User: The site on this Spiruromorpha transthyretin-like family protein mixes hydrophobic side chains, exposed strand backbone and charged loops. How can a helical minibinder cover the greasy parts while satisfying the polar ones?

Target: MDVCIREFTMLSYQLLLLLTISSFTYGFLGRKKNITVTGELNCGRNYYSNVKVELWEADTFDRDDKLNSTQTDKMGQFTVFGSTREIRNIEPYLKVHHFCKDGQHDVRCEITDRFDVPKQYQGKTYRLGLVDLSTPTKKRKTKCH

Starting binder: QLSVRQIRSELIEAMSLFRYIQQGPGEDDDQAFQEVQELVKRVYPALQQYSDDSQAVRELKELLEQTREQLLQDPEFREFVREIGF

The predicted pose of the binder on its target:
């Protein structure tokens, strides 16, 4: 009786210790990371409304995940908020899908631009500011028909 | 004396050029670095002359502070930021 009770209580303490370690680790590693990005998009001198803006997160050892999506309003303004529970540091960025070619809307060419969000703005609001999508970039994906 | 409208335009240009530099090496990076520095030299003192009465001015000051924080992460701009007292 006493030997069985002691072994059962030792196993119970080990299980409780593992559960507490697991709970502590899960809470620490499962922290919620919030990201808000604001900005305004133009095509040349014109507000660029209804532009798809996607908020993504990158992980070096896993696939990128889309956190949220929005569209620009009548004045080309957007706010996109995303939240994730990642163990590792995340690398947030925007994907902007648009048709602004040479300052004009050209439906034949879909362009995807990427704007990185600096890591220090995790848990904060990153202000992209005003971006003219006709401005050249060093990295851009274009699909024309 | 720069107007608030001109300050906004020049700050936006500086931010655009800085993002361009950060996308990777380019042939025009030396010119772009110089142009960012010249724009910030004009924008920073000009914006300080305005009181925080206006929402537009407060938003520009926040955007300028965000720009300063990003410039400090770049070794070439870090010395410049300290040099001008920004």
């Amino acid at each position: 009786m006493d030997v069985c009770i002691r072994e059962f209580t030792m196993l119970s303490y080990q299980l409780l210790l593992l559960l507490t370690i697991s709970s502590f680790t899960y809470g620490f590693l499962g922290r919620k990371k919030n990201i808000t990005v604001t900005g305004e998009l133009n095509c040349g001198r014109n507000y660029y409304s209804n532009v798809k803006v996607e908020l993504w997160e990158a992980d070096t050892f896993d696939r990128d995940d889309k956190l949220n999506s929005t569209q620009t309003d009548k004045m080309g303004q957007f706010t996109v908020f995303g939240s994730t529970r990642e163990i590792r540091n995340i690398e947030p960025y925007l994907k902007v899908h648009h048709f602004c070619k040479d300052g004009q809307h050209d439906v034949r060419c879909e362009i995807t631009d990427r704007f990185d969000v600096p890591k220090q703005y995790q848990g904060k609001t990153y202000r992209l500011g005003l971006v003219d999508l006709s401005t050249p970039t060093k990295k851009r994906k274009t699909k024309c028909h | 004396q720069l107007s608030v409208r001109q300050i906004r335009s020049e700050l936006i240009e500086a931010m655009s050029l800085f993002r361009y530099i950060q996308q990777g090496p380019g042939e025009d990076d030396d010119q772009a670095f110089q142009e960012v520095q010249e724009l910030v030299k004009r924008v920073y003192p000009a914006l300080q002359q305005y009181s925080d009465d206006s929402q537009a001015v407060r938003e520009l000051k926040e955007l300028l502070e965000q720009t300063r924080e990003q410039l400090l992460q770049d070794p070439e701009f870090r010395e410049f930021v300290r040099e001008i007292g920004f």

Model: Burying a polar group costs its bonds to water, so the binder must supply replacements. All structures and binding effects here are computed, not measured.

User: The first round is Q66I. Binder Q66 lies against target Y121, Y126 and R127, hydrogen-bonding with Y121 and the R127 backbone.

Model: It ranks higher and is kept. I66, on helix 3, rests against target R127 and G129. Binder E69 loses target Y121, but helix 1 gains target F115, T135 and T137, suggesting that the binder settles better overall.

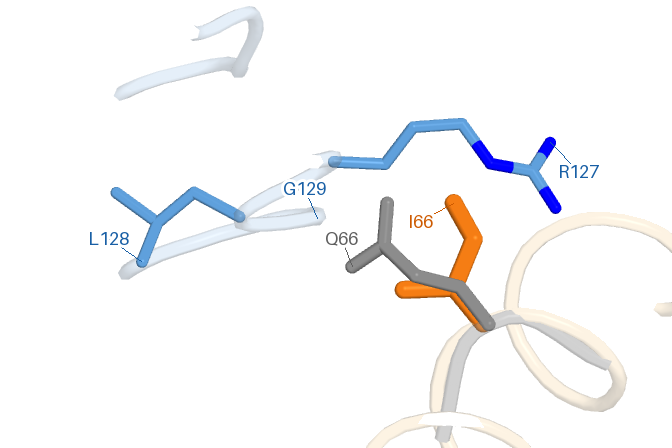
Q66I beside target R127, L128 and G129, with the old side chain gray, the new orange and the target blue. Each close-up shows one of several predicted models, with close polar atoms joined by dashes; only those that persist from model to model count as bonds in the text.

User: What about Q23E on helix 1? Q23 touches target T137 through K139, hydrogen-bonding to T137 and the K138 backbone.

Model: Predicted affinity falls sharply. The pose changes, and E23 pairs with target K95. Glutamate's side chain cannot donate hydrogen bonds, which may undo the hold on the loop.

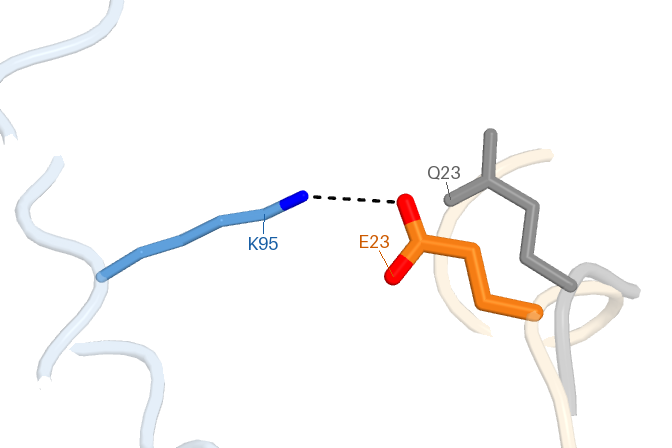
Q23E with target K95.

User: And Q23Y, replacing the same loop contacts?

Model: It ranks lower. Y23 meets target F115 and T137 and bonds to the D116 and K138 backbones, but binder S16, R19 and Y20 lose packing. The ring probably displaces its neighbors.

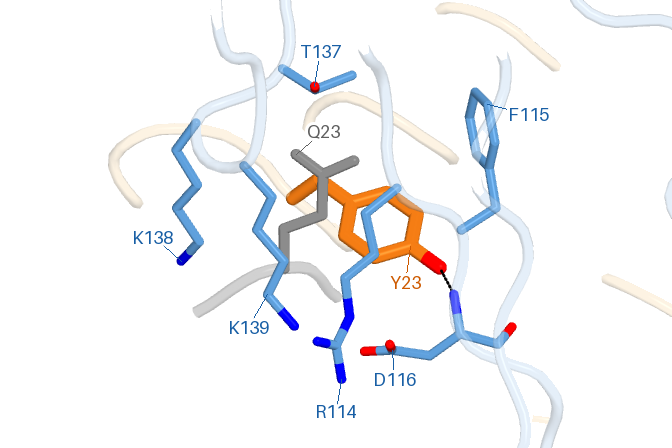
Q23Y among target F115, D116, T137 and K138.

User: Next is R19K. This helix 1 arginine touches target F115 and hydrogen-bonds to the L128 and L130 backbones.

Model: The predicted effect is negative. K19 contacts target F115, L128 and V131, keeping the L128 bond but losing L130. Lysine likely cannot span the backbone as arginine's broad tip does.

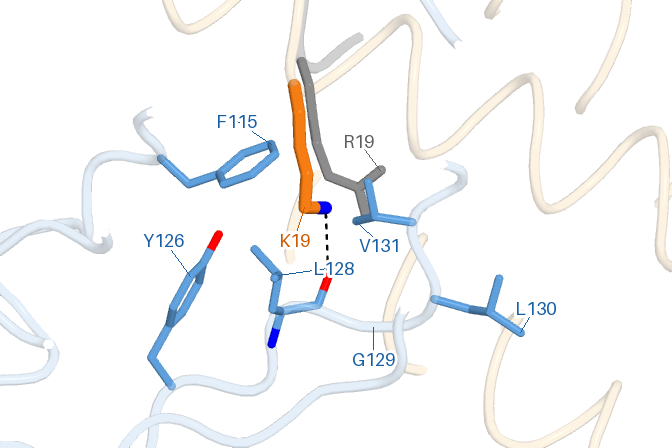
R19K near target F115, L128, L130 and V131.

User: How does S16Q fare? S16, on helix 1, sits against target T135.

Model: The modelled interface deteriorates. Q16 still touches T135, while binder Q23 loses its bond to target T137. The longer side chain may nudge that loop.

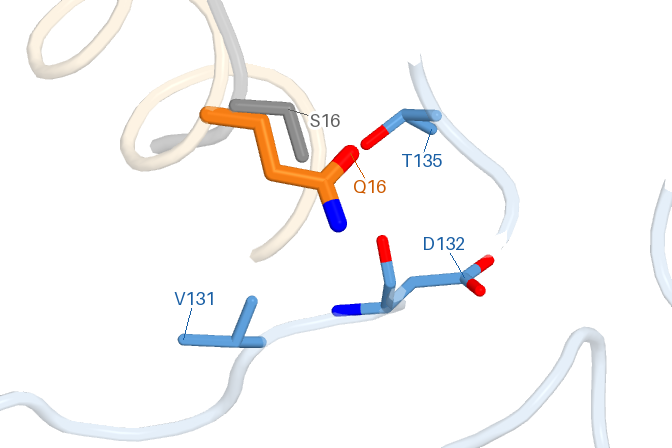
S16Q beside target V131, D132 and T135.

User: L63N changes a helix 3 leucine lying against target G129 and L130. What happens?

Model: Predicted affinity rises, making this the best design so far. N63 retains target L130, binder L11 joins it there, and binder R8 reaches target N42 and Y47. A smaller, polar residue may let helix 1 approach more closely.

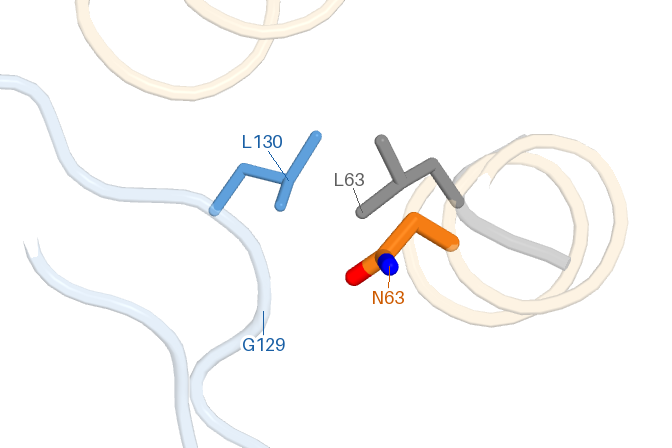
L63N with target G129 and L130.

User: Now R8N, R19F, Y20W and P25R together. On the target, R8 engages E40, N42 and Y47; R19 meets F115, V131 and strand backbone; Y20 covers P136 through K138; and P25 grazes K138.

Model: This ranks far lower, with no reliable placement. Losing both arginines' hydrogen bonds could explain it, but no mutation is isolated.

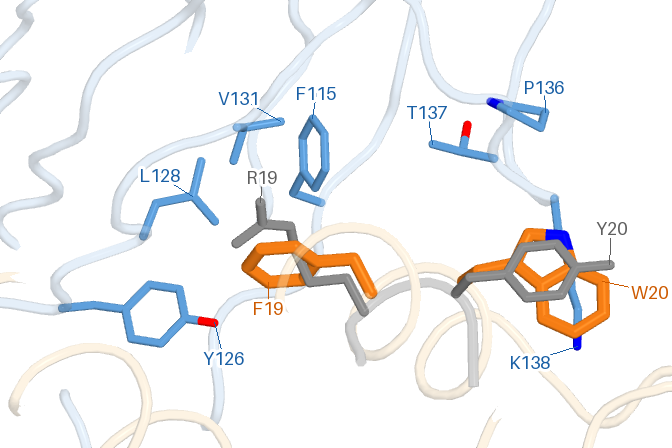
R19F and Y20W near target F115, V131, P136 and K138.

User: What of R8I, R19Q, E62Q and E69G? R8 and R19 have those same contacts, while E62 and E69 on helix 3 form salt bridges with target R127.

Model: By the model, it is far less likely to bind, and its position is uncertain. Removing charged partners of target E40 and R127 together is a plausible cause.

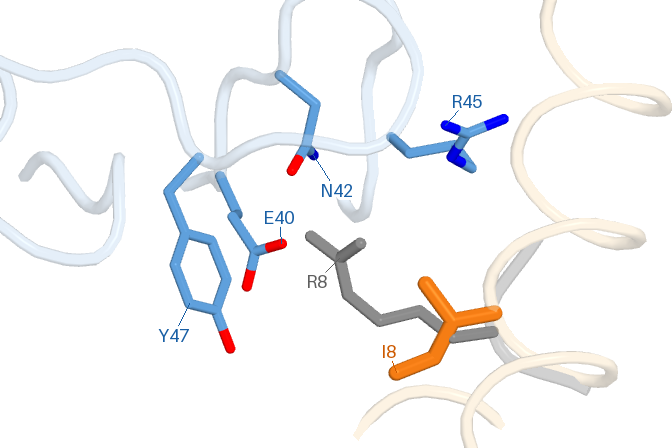
R8I, overlaid on the earlier pose, near target E40, N42 and Y47.

User: Consider I12A, M15R, Q31A and E59R. I12 touches target L130 and D132, M15 touches target G129 and L130, Q31 has no lasting partner, and E59 sits near target E40.

Model: The ranking is essentially unchanged, so these are not kept. A12 preserves its contacts, R15 bonds to the target's L128 and L130 backbones, and R59 pairs with target E40. Binder R19, Q23 and Q70 lose hydrogen bonds, perhaps cancelling the gains.

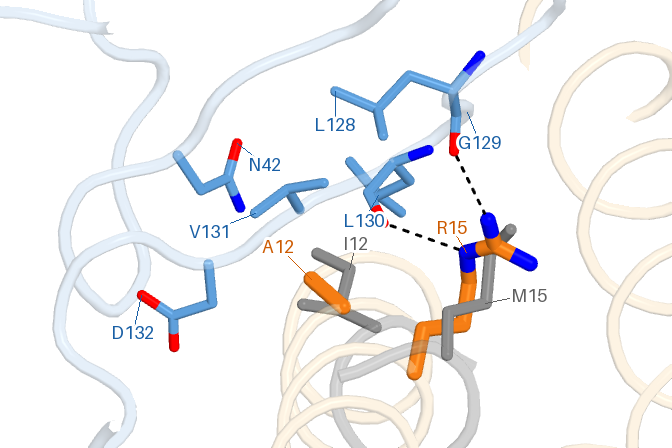
I12A and M15R beside target L128, L130 and D132.

User: And E59R alone, on helix 3, where the glutamate faces like-charged target E40?

Model: Predicted affinity falls. R59 only brushes target M75 and Q77, forming no salt bridge. The previous round's pairing apparently depends on the accompanying mutations.

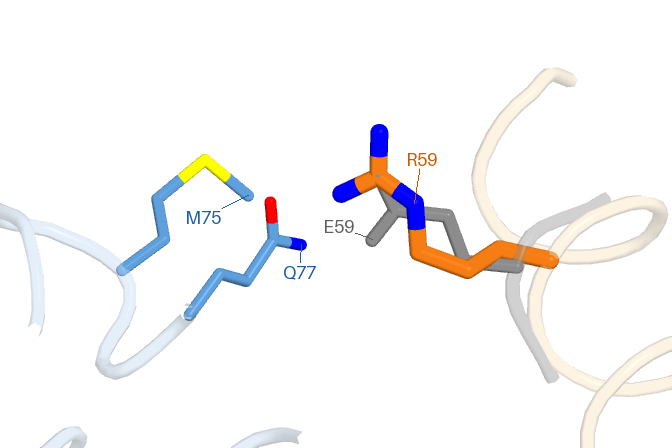
E59R with target M75 and Q77.

User: Next come L11F, Y20I, D29L and E69L. L11 touches target L130, Y20 covers target P136 through K138, and D29 and E69 pair with target K138 and R127, respectively.

Model: The predicted effect is strongly negative, and no dependable complex emerges. Replacing salt bridges with hydrocarbon may contribute, as may losing the tyrosine ring.

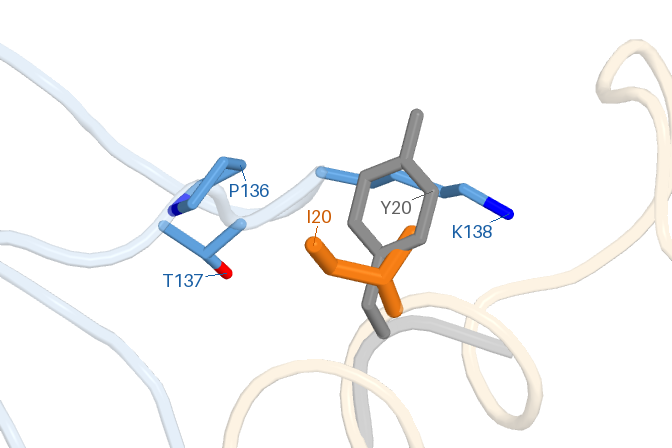
Y20I, overlaid on the earlier pose, beside target P136, T137 and K138.

User: What does E59T do to that glutamate near target E40?

Model: Predicted affinity holds about level, and E59 stays. T59 finds no stable partner, and binder R8 loses target Y47. Repulsion from E40 seems a minor burden at most.

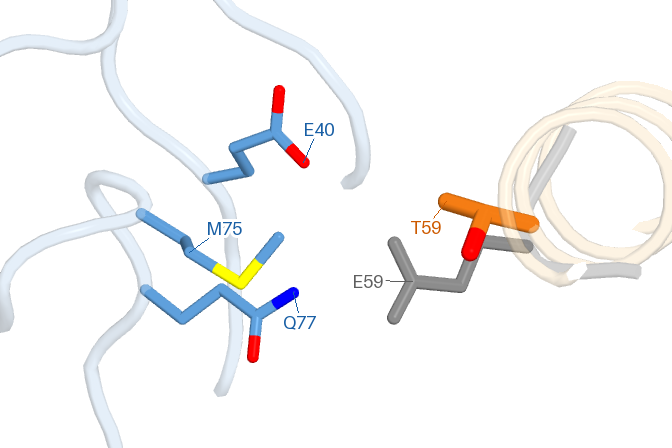
E59T near target E40, M75 and Q77.

User: How about I12A, M15R, D28G and A56E? I12 and M15 flank target L130, while loop residue D28 and helix 3 residue A56 lack persistent contacts.

Model: The modelled interface improves, and all four carry forward. A12 still touches target L130 and D132, R15 takes over binder R19's bonds to the target's L128 and L130 backbones, and E56 bonds to target Y47. Binder R8 trades target E40 for M75 and L130, and binder R5 reaches target N46. This wider polar network may help, though no single mutation earns the credit.

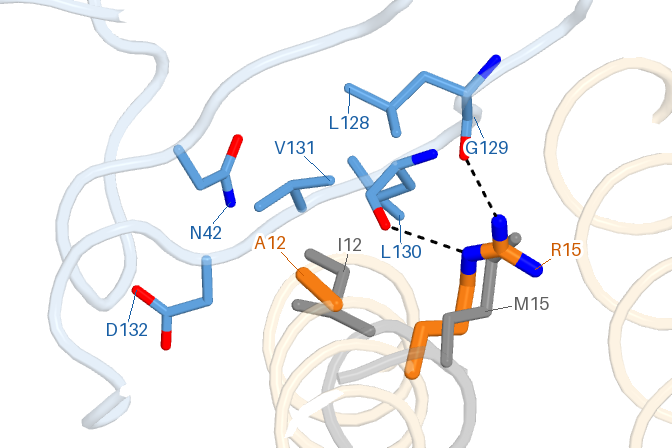
I12A and M15R with target N42, L128, L130 and D132.

User: And R8Y on helix 1? R8 now hydrogen-bonds to target N42 and the M75 backbone, and leans on Y47 and L130.

Model: It ranks below the best design so far. Y8 keeps target N42 and L130 but loses Y47 and M75, and binder R5, S9 and L11 shed contacts. A rigid ring probably cannot match arginine's flexible reach.

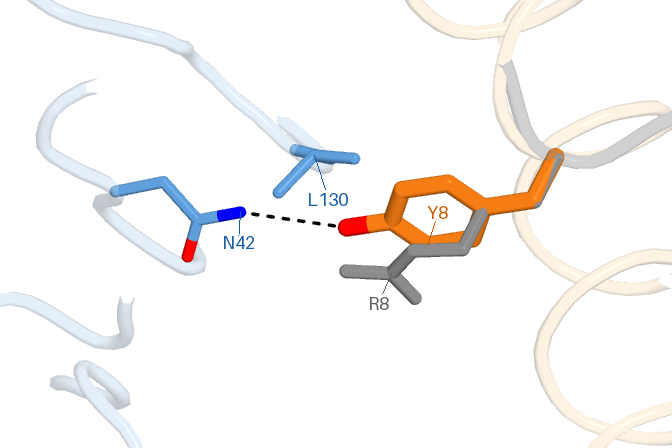
R8Y beside target N42 and L130.

User: What about Q6E, A12Y, E56F and N63F? On the target, Q6 skims R45, A12 touches L130 and D132, E56 bonds to Y47, and N63 bonds to E40 and the L130 backbone.

Model: Binding becomes far less likely, by the model, which cannot place the binder with confidence. Crowding around target L130 and lost hydrogen bonds are both possible causes.

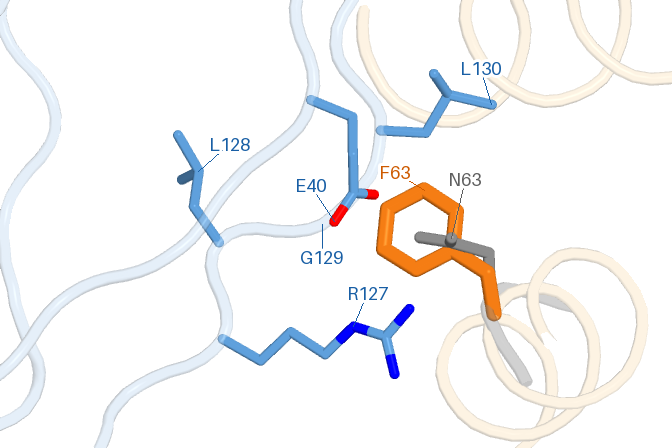
N63F, overlaid on the earlier pose, near target E40, G129 and L130.

User: And R8S, Q23N, E59K and I66E? On the target, R8 engages N42, Y47, M75 and L130, Q23 holds K138, E59 bonds to Q77, and I66 grazes R127.

Model: It ranks far lower. K59 and E66 form salt bridges with target E40 and R127, but S8 scarcely reaches the target, N23 loses the bond to target K138, and binder N63 loses target E40. New charge pairs apparently cannot offset those losses.

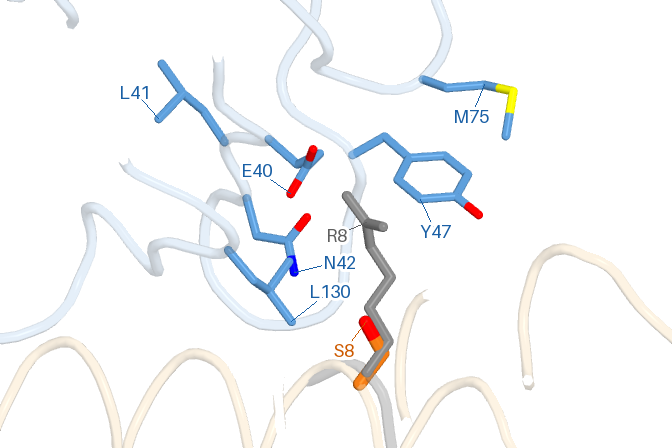
R8S among target N42, Y47, M75 and L130.

User: Which design is best overall, and what does this target want?

Model: The design carrying Q66I, L63N, I12A, M15R, D28G and A56E ranks far above the start, with a confidently predicted interface.

Its sequence: QLSVRQIRSELAEARSLFRYIQQGPGEGDDQAFQEVQELVKRVYPALQQYSDDSQEVRELKENLEITREQLLQDPEFREFVREIGF

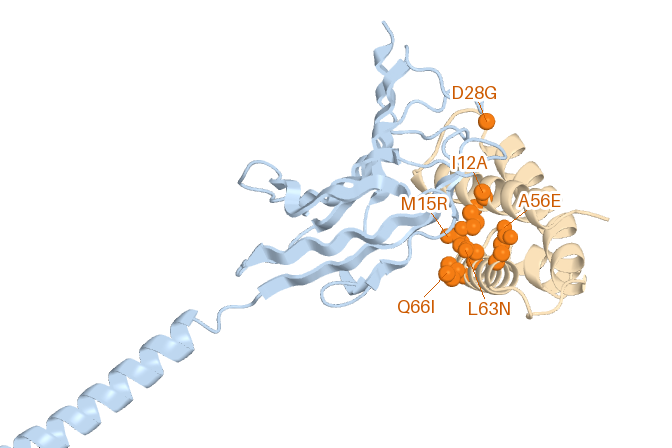
The final complex, with the target pale blue, the binder pale orange and mutated side chains as orange spheres.

The predictions favor a helix 1 that surrounds target L130 while bonding to nearby backbone. That means long hydrogen-bond donors at binder R8 and R15, L11 and a compact A12 for packing, and arginine over lysine at 19. Along the target's T135 to K138 loop, they favor a small S16, Y20's ring, Q23's amide and an acidic D29 in the binder. On helix 3, polar N63 and nonpolar I66 are preferred, with E56 and E62 facing target Y47 and R127.

Single mutations support the choices at 8, 16, 19, 23, 63 and 66; the others rest on contacts and combined changes. The predictions argue against acid at 23, bulk at 16 or 23, arginine alone at 59, and combinations that strip polar contacts or crowd target L130 with aromatic rings.